# A helical minibinder against an HPr family phosphocarrier protein

The starting design is a 63-residue minibinder whose three helices sit against a patch of helices and loops on an HPr family phosphocarrier protein.

Target sequence: MKISSDGCGRIAREFYLQNKRGLHLRLAGEIAKVATRYNAEVKLVAGGHAADAKSALALLTLAATPGSRLVLVGEGQQASEAVNFLVEFITSQDRES

Starting binder: MSEKELRKEYFKTVKKIAKKLGEPMTEEEIAITSEAIFEATKKNHGEAGLERKLREMREFLAQ

Predicted complex (target, then binder):
């Protein structure tokens, strides 16, 4: 996983989507629910396309495949908390059988 | 199922999902979003992925 921060309350973390179902609707809905709890803008980026992580339907527009490189980008007061939690949350879903 | 038929099913299904999730969306927003999902799915998962994604979305609605 890679972390970068530009010092303006913006953070980005790179990770790989290992869930064999990809970025499917149930996962997108859980991401949106979690992201909404934070005082930060959160975007998920795949293949150069960014989607608001607080909208499950926006996340589905990425159609990310298993194995895709994804980047979570957060900006705002709770950006680090949101991004770090979401990366762990999403990668924990990869371990469910 | 043809792509034309699938696009119509994507529109209908996304509309229902928006309602279930409580995301208020106009007809125009649903059309734009469902088309974006369709095109991205075709690009990233191929034509075989289009019907599979539709089934996944319908499964979500059925719970």
């Amino acid at each position: 996983m890679k972390i970068s921060s530009d010092g303006c309350g913006r953070i980005a973390r790179e990770f790989y989507l290992q869930n064999k179902r990809g970025l499917h609707l149930r996962l997108a809905g859980e991401i949106a629910k979690v992201a909404t709890r934070y005082n930060a803008e959160v975007k998920l980026v795949a293949g150069g396309h960014a989607a608001d992580a607080k909208s499950a339907l926006a996340l589905l527009t990425l159609a990310a495949t298993p194995g895709s490189r994804l980047v979570l980008v957060g900006e705002g007061q709770q950006a680090s908390e949101a991004v770090n939690f979401l990366v762990e949350f999403i990668t924990s879903q990869d371990r469910e059988s | 199922m043809s792509e034309k038929e699938l696009r119509k099913e994507y529109f209908k299904t996304v509309k229902k999902i928006a309602k279930k999730l409580g995301e208020p969306m106009t007809e125009e927003e649903i059309a734009i979003t469902s088309e974006a999902i369709f095109e991205a799915t075709k690009k990233n998962h191929g034509e075989a992925g289009l019907e599979r994604k539709l089934r996944e979305m319908r499964e979500f609605l059925a719970q």

The middle of the interface is largely hydrophobic. On binder helix 1, Val14 and Ile17 rest against target Leu57, and Ile17 shares target Leu25 with Phe60 from helix 3. Helix 2 lays Ala36 on target Thr61 and Ile37 across Leu60 and Thr61. Around this core, binder Glu23 hydrogen-bonds to target Ser55 and the Ala56 backbone, while binder Asn44 and His45 hold the target backbone around Ala63.

Every structure and outcome here is predicted, and none has been measured. Each mutant is made from, and compared with, the best design so far, called the template.

## The end of helix 2 and the flank of helix 1

With His45Arg/Met57Ala, predicted binding drops sharply. Binder His45 lies against target Ala63 and Thr65 and bonds to the Ala63 backbone, whereas binder Met57 only grazes target Leu25 and Leu60. The mutant has no reliable placement on the target. A flexible arginine may be a poor substitute for a ring here, but losing the methionine could also matter.

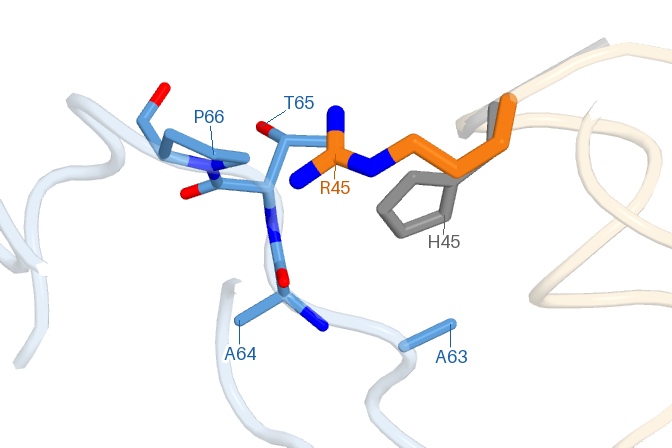
His45Arg, laid onto the template's pose, near target Ala63, Ala64, Thr65 and Pro66, with the old side chain gray, the new one orange and target residues blue. Here and below, any dashes link polar atoms that lie close in one sampled model; some don't hold up in repeat predictions, and the text doesn't count them.

The predicted affinity conferred by Thr13Ser/Leu21Val far exceeds that of the template. Binder position 13 makes no lasting target contact as either residue, and shortening Leu21 to valine removes only a faint touch on target Ala56. The contacts do not explain the gain, and neither edit can be credited alone. Both are carried forward.

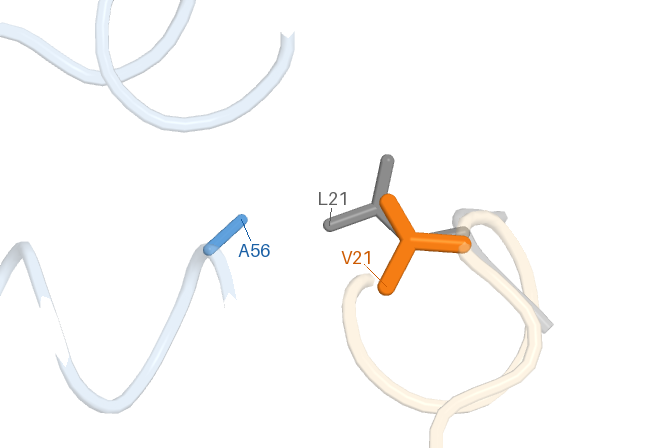
Leu21Val beside target Ala56.

## Around target Leu25 and the Ala63 loop

The Ile17Leu/Glu56Tyr mutant's affinity is estimated to be far lower than the template's. In the template, binder Ile17 bridges target Leu25 and Leu57, and binder Glu56 lies against target His24 and Leu25, hydrogen-bonding to the Leu25 backbone. Leucine moves a branch point within the core, while tyrosine replaces a carboxylate with a bulky ring. Either might be why no convincing complex emerges.

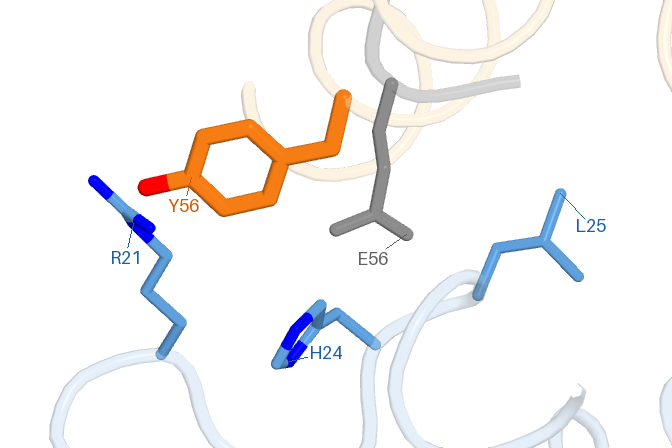
Glu56Tyr with target Arg21, His24 and Leu25.

Checked in silico, His45Tyr looks like a major downgrade. Histidine offers the target a hydrogen bond at the Ala63 backbone and a compact ring against Ala63 and Thr65. The tyrosine mutant cannot be positioned with confidence, so its contacts are unknown. Perhaps the longer ring is hard to accommodate in this particular template.

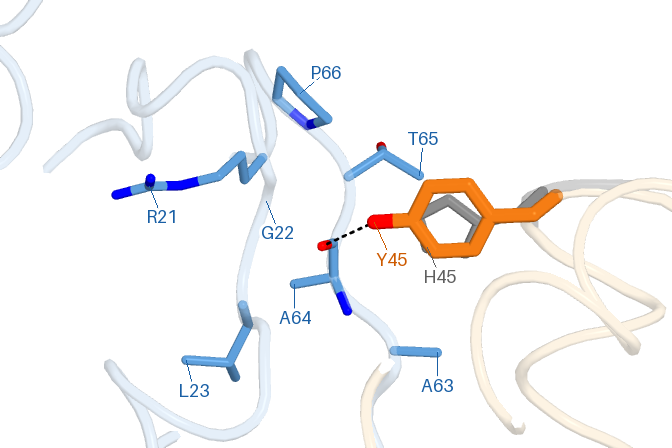
His45Tyr with target Arg21 to Leu23 and Ala63 to Pro66.

## Helix 3 and the hydrophobic core

With Ile37Ala/Glu56Leu, modelled binding falls steeply. Alanine lacks the bulk with which binder Ile37 covers target Leu60 and Thr61, and leucine cannot reproduce the bond from binder Glu56 to the target Leu25 backbone. No dependable pose remains, and this pair alone cannot tell the two effects apart.

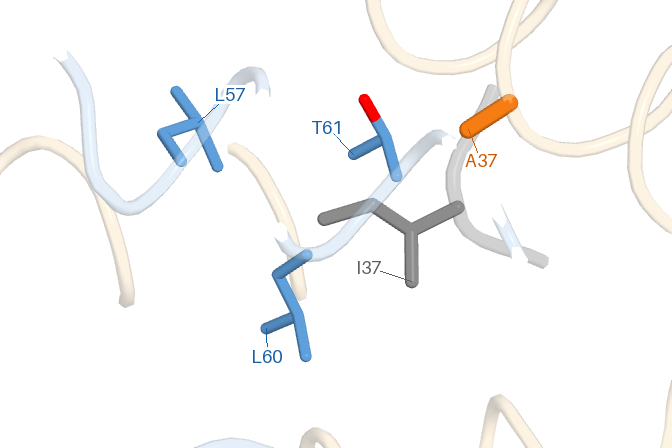
Ile37Ala with target Leu57, Leu60 and Thr61.

The computed affinity of Glu56Leu alone trails the template's by a wide margin. This edit is therefore enough to unsettle the complex, even with binder Ile37 intact. Leucine could in principle still lean on target His24 and Leu25, so the missing carboxylate and its backbone hydrogen bond are the likelier problem.

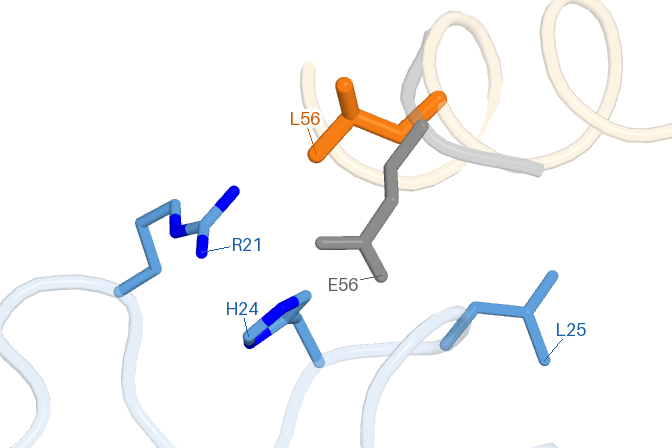
Glu56Leu with target Arg21, His24 and Leu25.

The Phe60Tyr mutant's affinity is estimated to be lower than the template's. Both rings sit on target Leu25, so no lost contact accounts for the difference. The added hydroxyl may be unwelcome beside a hydrocarbon side chain, where it could give up water without finding a partner.

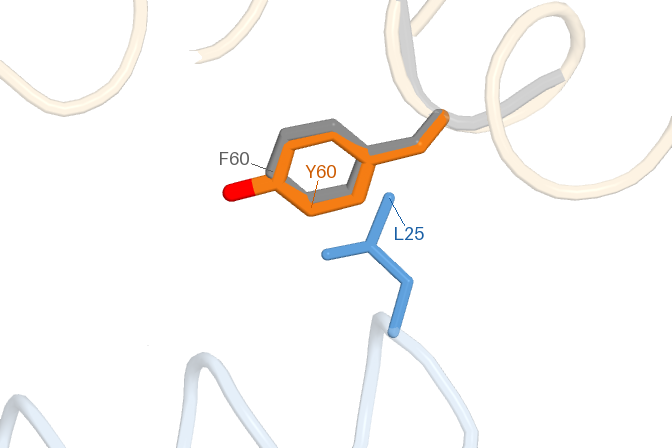
Phe60Tyr against target Leu25.

In silico, Glu56Gln looks like a large step down. Glutamine keeps nearly the shape that glutamate presents to target His24 and Leu25, and it can still form hydrogen bonds, yet the binder finds no well-defined seat. Taken with the leucine result, this suggests that the negative charge matters in this template, perhaps because a carboxylate is a stronger acceptor for the target Leu25 backbone.

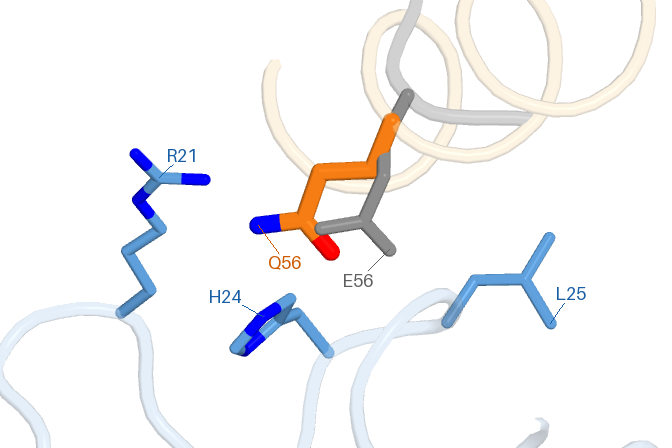
Glu56Gln with target Arg21, His24 and Leu25.

## The polar rim

With Glu23Val/Asn44Val, binding is predicted to drop heavily. Binder Glu23 bonds to target Ser55 and the Ala56 backbone, and binder Asn44 to the backbone of target Leu62 and Ala63. A valine side chain can make none of these bonds, and the mutant's placement is uncertain. Losing polar anchors is a plausible cause, though the share of each is unknown.

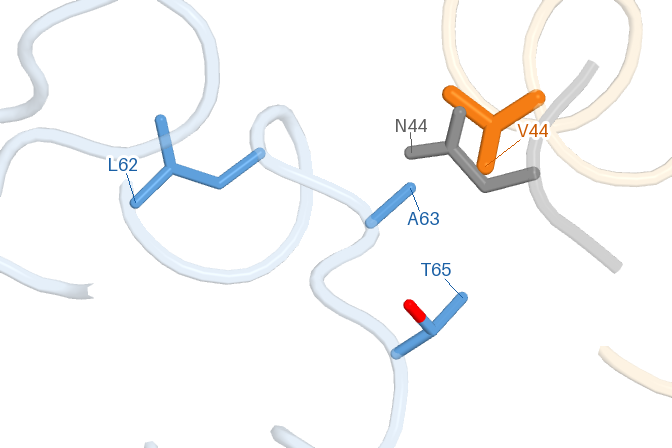
Asn44Val with target Leu62, Ala63 and Thr65.

## The patch formed by target Leu25 and Leu57

The expected affinity of Ile17Asn/Phe60Tyr falls far short of the template's. Asparagine puts an amide where binder Ile17 meets target Leu25 and Leu57, and no trustworthy pose results. Phe60Tyr alone carries a smaller penalty and keeps its ring on target Leu25, so the polar residue at 17 probably adds damage of its own.

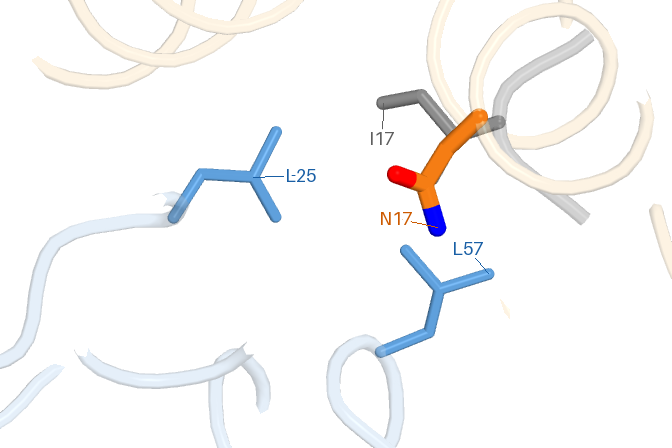
Ile17Asn with target Leu25 and Leu57.

The Phe60Met mutant's affinity is estimated to be much lower than the template's. Methionine is hydrophobic too, but replacing the ring that rests on target Leu25 leaves the complex poorly defined. Since tyrosine alone preserves that contact, a flat, rigid side chain seems to matter more here than greasiness as such.

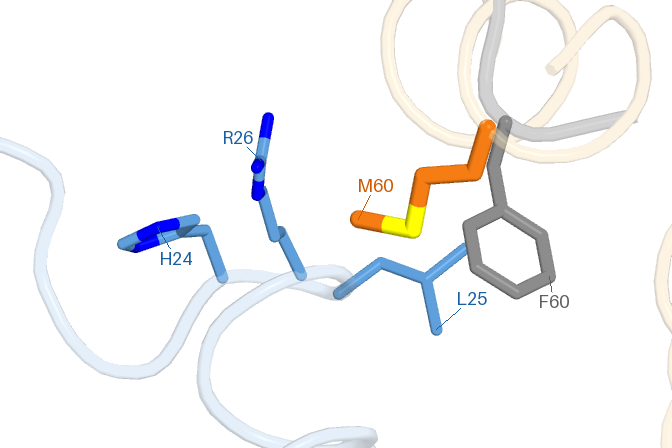
Phe60Met, laid onto the template's pose, with target His24, Leu25 and Arg26.

On computation, Ile17Val/Ala40Pro looks like a severe downgrade. Valine shortens the binder's reach toward target Leu25 and Leu57. Binder Ala40 only brushes target Thr61, Leu62 and Ala63, but it lies within helix 2, where proline would break a backbone hydrogen bond and could bend the helix. Either edit may contribute to the lack of a credible pose.

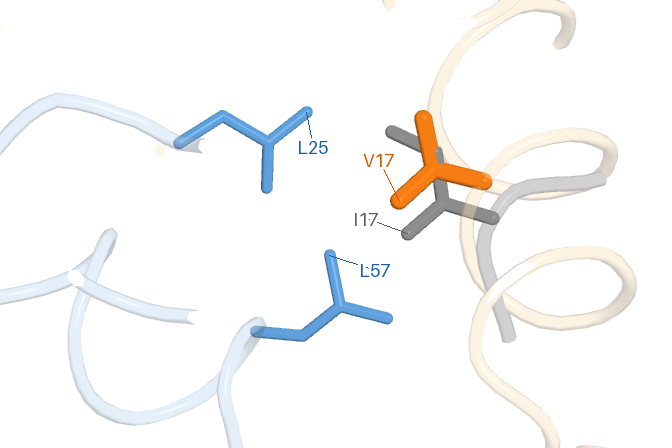
Ile17Val with target Leu25 and Leu57.

With Ile17Arg/Glu23Asp, modelled binding plunges. Arginine brings a charge to the binder position facing target Leu25 and Leu57. Aspartate keeps the charge of Glu23 but has one methylene less with which to reach target Ser55 and Ala56. Both are plausible liabilities, though there is no reliable structure in which to inspect them.

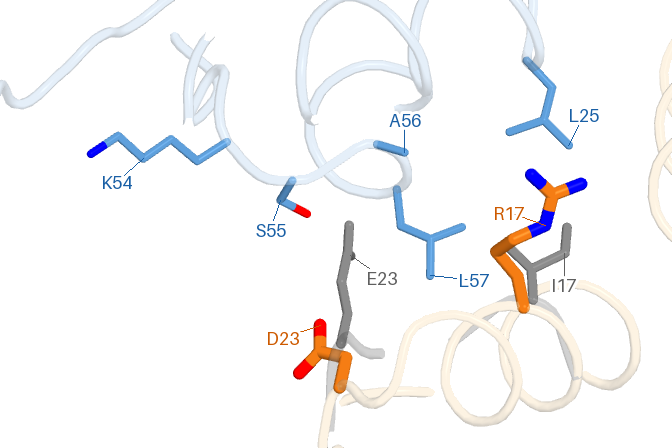
Glu23Asp and Ile17Arg, laid onto the template's pose, with target Leu25 and Lys54 to Leu57.

## Along helix 2

The predicted affinity conferred by Lys43Arg exceeds that of the template. Binder Lys43 has no persistent partner on the target, whereas arginine just reaches target His49. Elsewhere, binder Glu23 gains a hydrogen bond to the target Leu57 backbone. The His49 contact is so light that the benefit may come from a small change in how the whole binder sits. Arg43 joins the template.

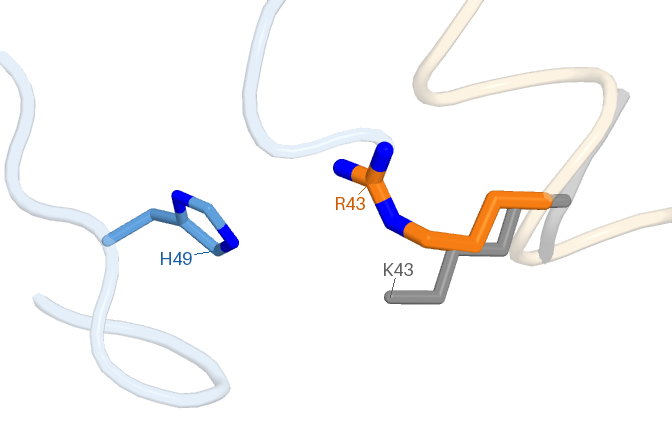
Lys43Arg beside target His49.

The Ala36Lys/His45Tyr mutant's affinity is estimated to be higher than the template's. Binder Lys36 rests on target Thr61, as alanine does. Tyr45 keeps the packing against target Ala63 and Thr65, extends it to Pro66, and bonds to the backbone of Ala64 instead of Ala63. On helix 3, binder Lys53 gains a hydrogen bond to the target Arg21 backbone, while Glu56 loses its contact with target His24 and its bond to Leu25.

His45Tyr alone fares very badly on the earlier template, so its effect appears to depend on context: Lys36, Arg43 or both may let the binder sit in a way that accommodates the ring. Both edits are carried forward.

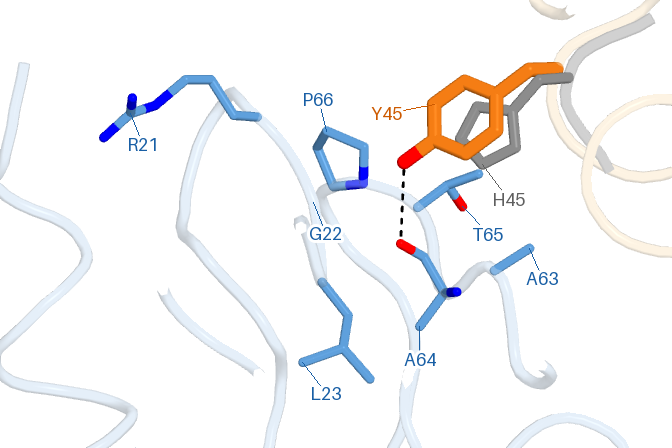
His45Tyr with target Arg21 to Leu23 and Ala63 to Pro66.

Checked in silico, Lys36Arg looks like a wash. Either side chain lies on target Thr61, which suggests that the kind of positive group at the tip matters little. The template keeps lysine.

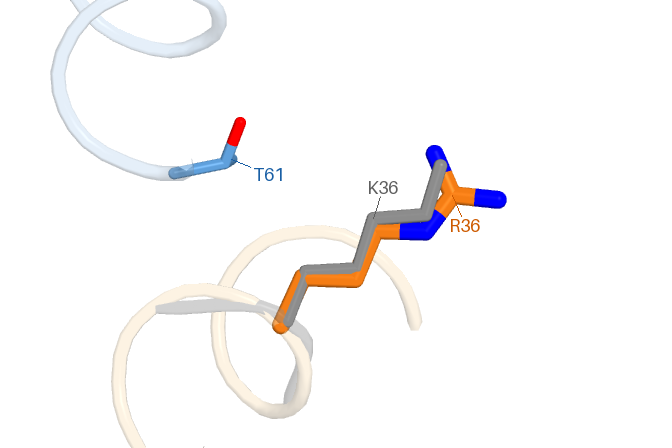
Lys36Arg against target Thr61.

With Ile17Val/Ala40Asp, predicted binding drops a long way. Binder Val17 still meets target Leu57 but no longer reaches Leu25. Asp40 skims target Thr61 and Ala63, losing alanine's slight touch on Leu62, and the bond from binder Lys53 to target Arg21 disappears. Thinner core packing and a carboxylate at the interface could each contribute. The template stays as it is.

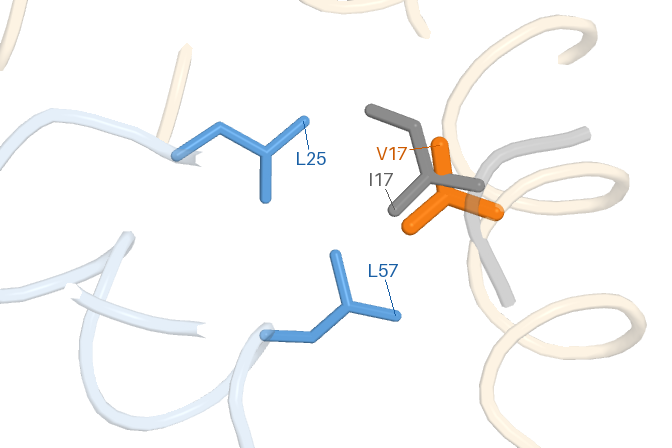
Ile17Val with target Leu25 and Leu57.

## The whole interface

The best design carries Thr13Ser/Leu21Val/Ala36Lys/Lys43Arg/His45Tyr. It is predicted to bind far better than the start, and its interface is modelled with confidence.

Final binder: MSEKELRKEYFKSVKKIAKKVGEPMTEEEIAITSEKIFEATKRNYGEAGLERKLREMREFLAQ

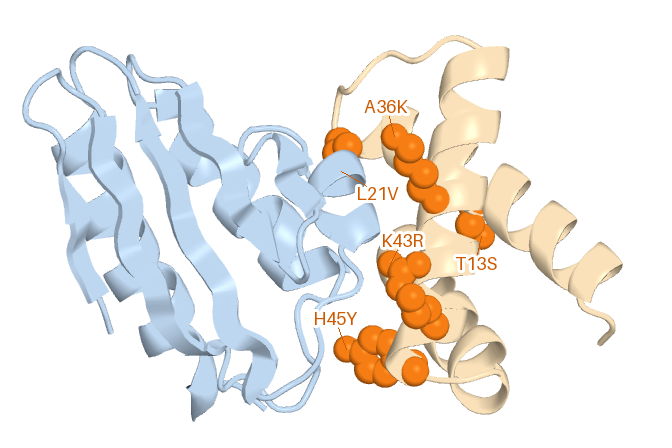
The final complex, with the target pale blue, the binder pale orange and the side chains that differ from the start as orange spheres.

The predictions favor a close hydrophobic fit over target Leu25, Leu57, Leu60 and Thr61, supplied by binder Val14, Ile17, Ile37 and Phe60. Position 60 does best with a plain aromatic ring. Isoleucine at 17 spans target Leu25 and Leu57, and every mutant replacing it fares much worse, though always with a second edit present.

At the rim, they favor side chains that hydrogen-bond to the target backbone: binder Glu23 to Ala56 and Leu57, Asn44 to Leu62 and Ala63, Tyr45 to Ala64, and Lys53 to Arg21. Binder Gln63 also bonds to target Arg26. Arginine is preferred to lysine at 43, either serves at 36, and Ser13 with Val21 helps without steady target contact. Tyr45 is favored only in the company of Arg43 and a long basic residue at 36.

The predictions argue against shrinking the core side chains or making them polar, against shortening or removing the polar anchors, and against proline or aspartate at 40, though much of that evidence comes from paired edits. Glu56 is also best left alone: every replacement tried is predicted to be very costly, although all were made before its contacts shifted.